# Editing a nanobody against CbpM

The target is the chaperone modulator CbpM from unclassified Haliea: MNDIALRISLGEVCECEQVSRQWLVTMVEHDIVIPVSVAGEVEDWMFDTRSVPWMKRAIRLHRDLELDWVAIAMILELQQQREELLVENRCLQQRLQRFLVEG

The starting nanobody, numbered sequentially along its chain: QVQLQESGGGLVQAGGSLRLSCAASGSTFIIRAMGWYRQAPGKEREFVAGIIGGSRISYADSVKGRFTISRDNDTVYLQMNSLKPEDTAVYYCAAGTSFFSLEAGRMNYWGQGTQVTVSS

Predicted starting complex, target first:
Amino acid sequence: MNDIALRISLGEVCECEQVSRQWLVTMVEHDIVIPVSVAGEVEDWMFDTRSVPWMKRAIRLHRDLELDWVAIAMILELQQQREELLVENRCLQQRLQRFLVEG
Amino acid sequence: QVQLQESGGGLVQAGGSLRLSCAASGSTFIIRAMGWYRQAPGKEREFVAGIIGGSRISYADSVKGRFTISRDNDTVYLQMNSLKPEDTAVYYCAAGTSFFSLEAGRMNYWGQGTQVTVSS
């Protein structure tokens, strides 16, 4: 299967999210978003399209809460950990409920 | 899922050099940290060198000045110069999603390891 829809340029993200290039460049500098390619001009930096929801979350935190980017990185890391624990908890509860129903 | 492939290990005489490579593949857009860890027989695994993002580099004291880590997108390299017999170990590449930590417990993905042997 081809991967044509898997990449999006920095310029395209700026248009879709209506944000400045400086915000995205700064997010890359703080390792909030990881580009797949940084060759050429900044507008041509490429990202995996699966990063866009992550970018949107960071952008909302910055815009809505006026948080600096270091604080945003800390929040995002804590949110990742929380989601992992929630998934694990749900899996354990499903195993336990399946055991009780069959018992 | 992320897969890591190490290469570059081998046998070398004391004072020699080796260059290790580790290529990441799969969902690499989540990887922020990459690094090298080593384990000699009968010893605990120890941190060697790591990089978070493009530029936040750390080295173990035992390798500072002799080893250099670098990163090119999803590939991390370890240039090992002035090798000593005590550098003999299995070297593991690891990658993680943490914004801040290179601790082994925070690394989510591990390679299978490559043997480095330094003879006297």

All structures and binding effects here are computed predictions, not measurements.

## G54Y

Q: Binder G54, in CDR2, only grazes target D31. Does G54Y improve the fit?

A: Yes, predicted binding improves. Y54 rests against target I34 and P35 and hydrogen-bonds to the backbone of P35 and V36, while binder I52 gains contact with target D31. Tyrosine probably helps by covering loop surface that glycine cannot reach. This variant becomes the parent sequence.

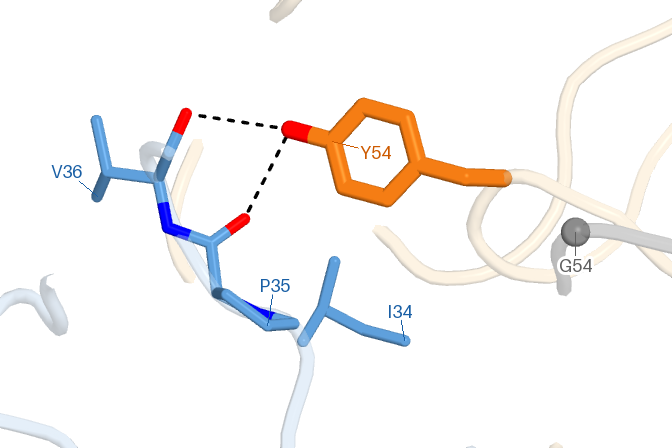
G54Y, with the old residue gray, the new one orange, and target I34, P35 and V36 blue. These views use one predicted model apiece and draw its polar contacts as dashes; a bond that most other predictions lack is treated as absent in the text.

## Y54F/T97K/F99R

Q: Binder Y54 holds that loop. In CDR3, T97 hydrogen-bonds to target Q80, and F99 nestles among target I32, W54, A73, L76 and E77. Is Y54F/T97K/F99R bad news for binding?

A: No, the prediction is roughly neutral, and the parent sequence stays. F54 keeps the packing without the hydrogen bonds, while K97 and R99 form salt bridges with target E84 and E77, respectively. R99 also bonds to the backbone of target D31 and I32, which binder R32 releases. Gains and losses may cancel.

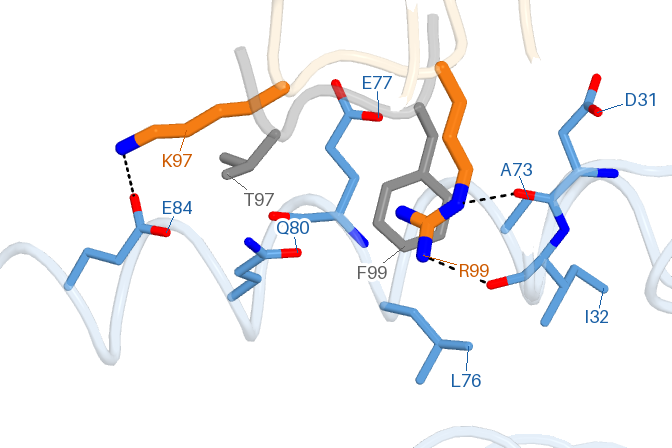
F99R and T97K with target D31, I32, E77, Q80 and E84.

## I30R/T97F/F99R

Q: Binder I30, in CDR1, has no steady partner, while T97 and F99 meet the target helix at Q80 and E77. With I30R/T97F/F99R swapped in, does the binder hold on differently?

A: Yes, its predicted hold is far weaker, with no reliable placement on the target. Since the previous variant accommodates F99R, the accompanying edits may be responsible.

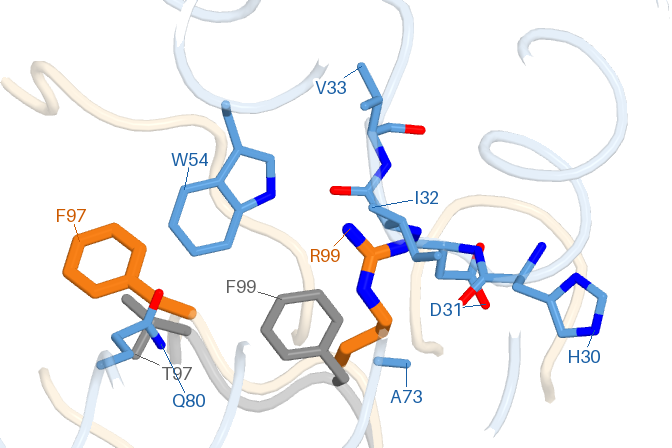
F99R and T97F overlaid on the parent pose, with target D31, I32, W54 and Q80.

## S98H/F99Y/F100Y

Q: Binder S98 hydrogen-bonds to target E77, and binder F99 and F100 lie against the helix around target A73. Is S98H/F99Y/F100Y worth it?

A: Probably not; binding is predicted to fall sharply. The pose is uncertain, though added bulk and hydroxyl groups may suit this partly nonpolar patch poorly.

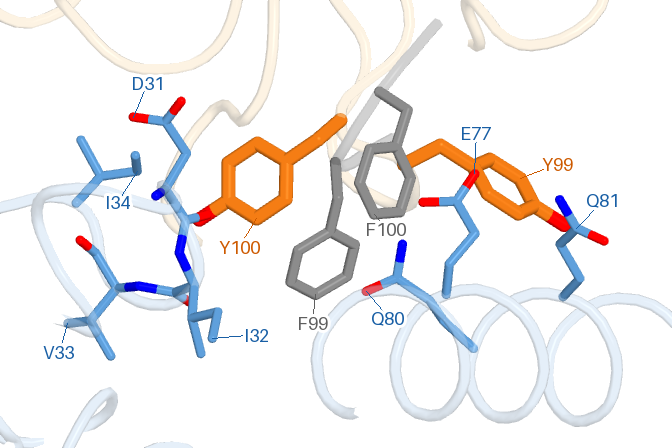
F99Y and F100Y overlaid on the parent pose, with target I32, E77 and Q80.

## S98N

Q: Binder S98 offers target E77 a hydroxyl group. What would you expect from S98N alone?

A: Expect weaker binding. The new contacts are unclear. Asparagine can also donate hydrogen bonds, so serine's small size or geometry may be what matters.

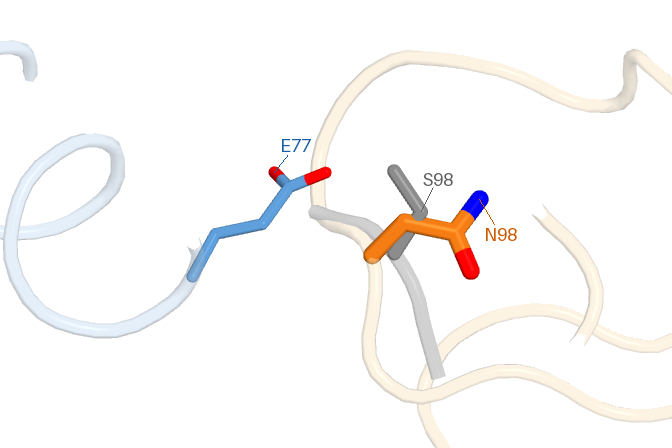
S98N with target E77.

## R32D

Q: Binder R32, in CDR1, hydrogen-bonds to target Q80 and the backbone of D31 and I32, and touches I34 and W54. Does R32D improve complementarity?

A: No, predicted binding worsens greatly, and no dependable pose emerges. Aspartate's side chain cannot donate those bonds, and target D31 probably repels it.

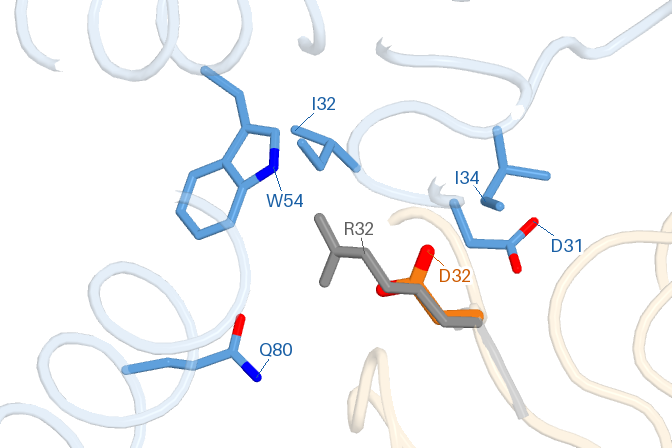
R32D overlaid on the parent pose, with target D31, I32, I34, W54 and Q80.

## F29D

Q: Binder F29, in CDR1, leans on target D48 and R50. Is F29D bad news?

A: Yes, modelled binding suffers badly, leaving the binder's position uncertain. Losing the ring and placing a negative charge near target D48 may outweigh any attraction to R50.

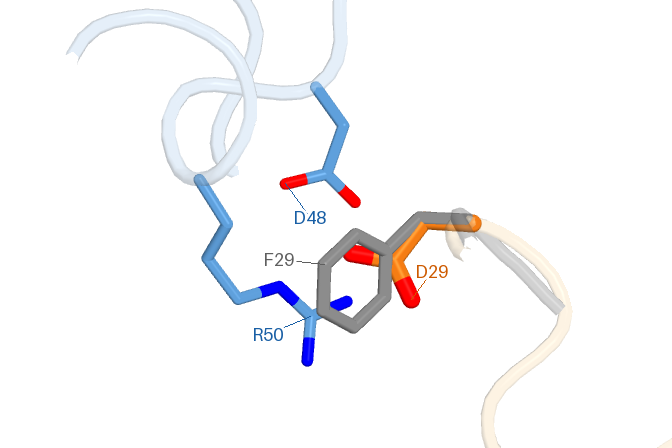
F29D overlaid on the parent pose, with target D48 and R50.

## G53Y/F99S/N108R

Q: Binder G53 brushes target D31 and I34, binder N108 skims target E84, and binder F99 spans the target's loop and helix. Does G53Y/F99S/N108R change the hold?

A: Yes, the binder is predicted to lose much of its grip and finds no clear pose. Removing the F99 ring is a plausible cause, although the edits cannot be separated.

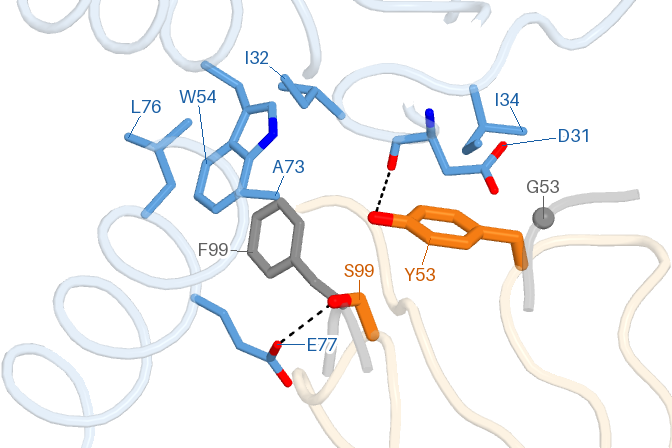
F99S and G53Y with target D31, I34, W54, A73 and E77.

## F29W/G53S/Y54D

Q: Binder F29 meets target D48 and R50, while binder G53 and Y54 face the loop around target I34. Is F29W/G53S/Y54D worth trying?

A: Probably not; a large drop in binding is predicted. Contacts cannot be assigned, but trading tyrosine's packing for a charge beside nonpolar residues may contribute.

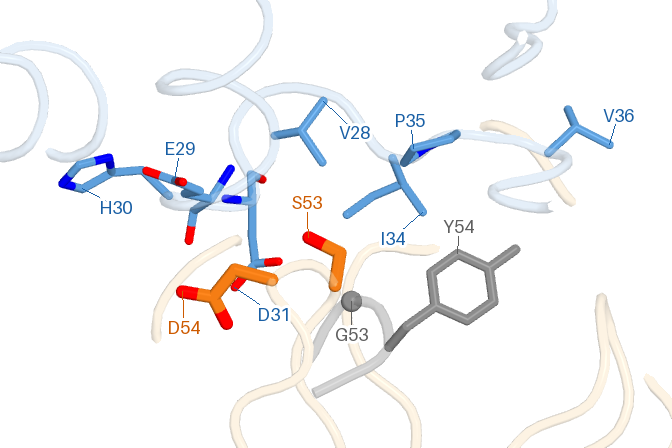
Y54D and G53S overlaid on the parent pose, with target D31, I34, P35 and V36.

## Y54F/R56L/R106K

Q: Binder Y54 bonds to the target loop, and binder R56 and R106 form salt bridges with target D31 and E77, respectively. What would you expect from Y54F/R56L/R106K?

A: Expect much weaker binding, without a trustworthy pose. Y54F appears in the earlier neutral variant, so disturbing several polar contacts together may be the problem.

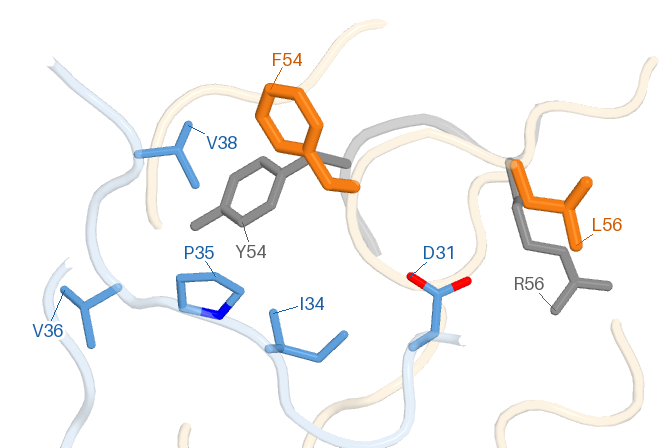
Y54F and R56L overlaid on the parent pose, with target D31, I34, P35 and V36.

## R32Y

Q: Binder R32 ties down the backbone of target D31 and I32. Does R32Y improve the fit?

A: No, computed binding is far worse, and the pose is unresolved. As with R32D, the likely cost is losing arginine's hydrogen bonds with nothing to replace them.

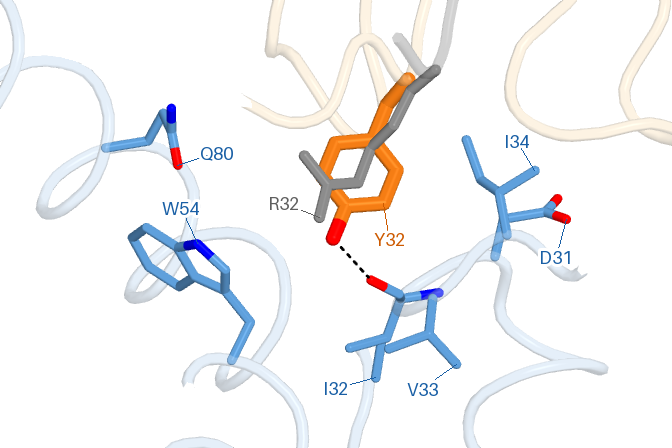
R32Y with target D31, I32, V33 and I34.

## F29L/F99Y/F100W

Q: On the binder, F29 covers target D48 and R50, F99 reaches target I32 and L76, and F100 touches target A73 and M74. Is F29L/F99Y/F100W bad news?

A: Yes, predicted binding suffers heavily. No firm contacts are available to explain it, but these sites may need particular shapes as well as hydrophobicity.

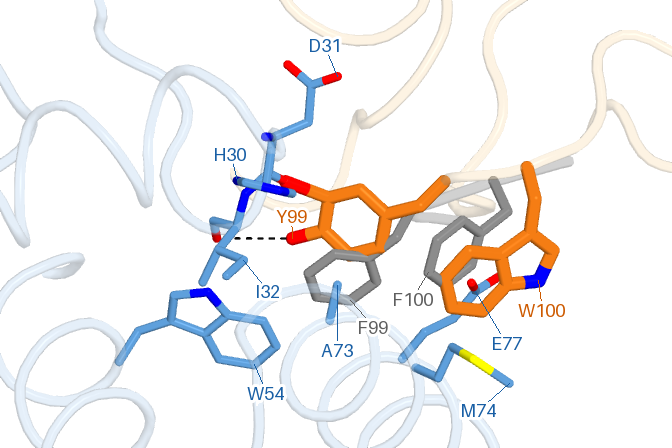
F99Y and F100W with target I32, W54, A73, M74 and E77.

## I52K

Q: Binder I52, in CDR2, sits against target D31. If we swap in I52K, does the hold change?

A: Yes, the predicted hold weakens drastically, with no settled pose. Although lysine could pair with D31, its length and charge may fit poorly near binder R56, which already does so.

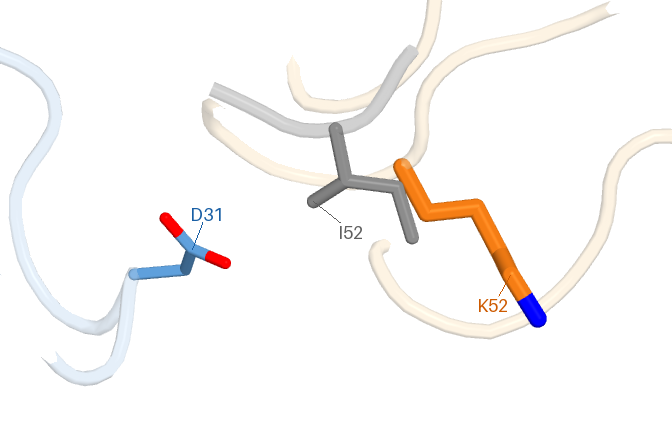
I52K with target D31.

## I30G/R56N/T97R

Q: On the binder, I30 lacks a steady contact, R56 pairs with target D31, and T97 bonds to target Q80. Is I30G/R56N/T97R worth it?

A: Probably, yes. A gain in binding is predicted, and this becomes the parent sequence. R97 keeps the backbone hydrogen bond to Q80 and lies against it, G30 still has no partner, and N56 gives up the salt bridge. These contacts do not readily explain the gain.

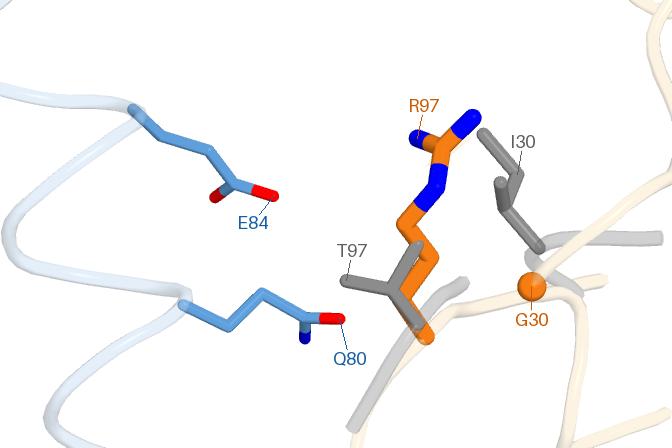
T97R and I30G with target Q80 and E84.

## T28R/R32F/Y54L

Q: On the binder, T28 hardly reaches target D3, R32 bonds to target D31 and I32, and Y54 covers target I34, P35 and V38. What would you expect from T28R/R32F/Y54L?

A: Expect far weaker binding. The placement is unreliable, but neither F32 nor L54 has a side chain that can hydrogen-bond, which probably loosens the hold on the target loop.

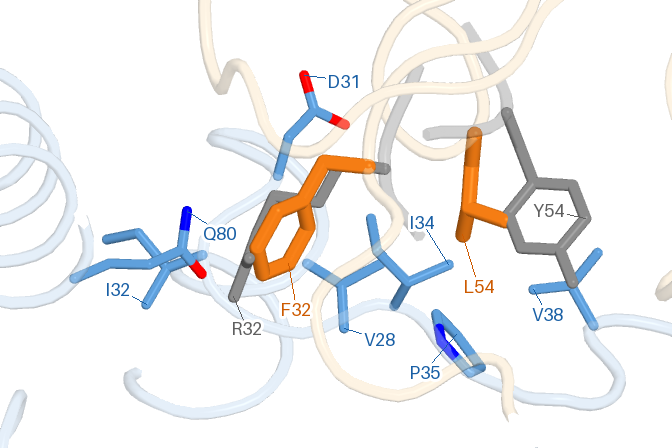
R32F and Y54L overlaid on the parent pose, with target D31, I32, I34 and P35.

## R32F/N56R/F99R

Q: On the binder, R32 bonds to the backbone of target D31 and I32, N56 grazes target D31, and F99 sits between the target's loop and helix. Does R32F/N56R/F99R improve complementarity?

A: Yes, predicted binding improves greatly, and all three edits are kept. R99 takes over the backbone bonds to target D31 and I32, F32 lines the target loop from D31 to I34, and R56 restores the salt bridge with D31. Binder R97 lets go of target Q80. Positions 32 and 99 appear to trade roles, which could explain why replacing R32 is tolerated here, though no edit's contribution is isolated.

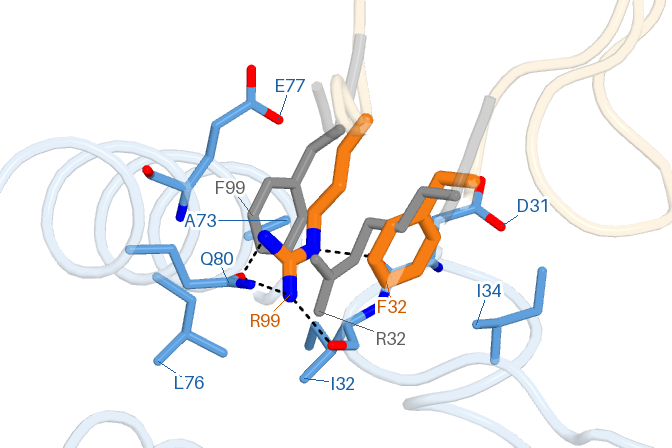
F99R and R32F with target D31, I32, I34, A73 and E77.

## What CbpM wants from a binder

The best design carries I30G/R32F/G54Y/T97R/F99R and is predicted to bind far better than the start: QVQLQESGGGLVQAGGSLRLSCAASGSTFGIFAMGWYRQAPGKEREFVAGIIGYSRISYADSVKGRFTISRDNDTVYLQMNSLKPEDTAVYYCAAGRSRFSLEAGRMNYWGQGTQVTVSS

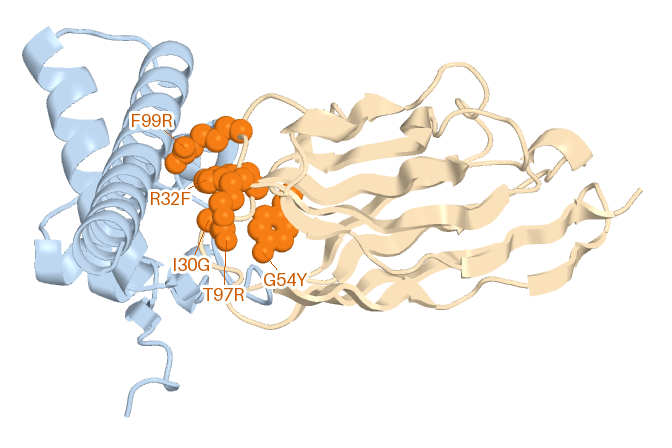
The final complex, with the target pale blue, the binder pale orange and the changed side chains as orange spheres.

The predictions favor a binder that spans the target's D31–V38 loop and the helix around E77. They favor an arginine bonding to the backbone of target D31 and I32, supplied in the best design by binder R99 alongside F32.

On the binder, aromatic rings provide much of the packing: Y54 on target I34, P35 and V38, F29 on target D48, R50, S51 and W54, and F100 on target A73, M74 and E77. Target E77 suits the binder's small, polar S98 and positive R106. Target D31 meets the binder's nonpolar I52 and positive R56, although one improved variant lacks that salt bridge.

The predictions disfavor aspartate at binder positions 29 and 32, lysine at 52 and asparagine at 98. They also argue against removing binder R32 unless another side chain takes over its hydrogen bonds.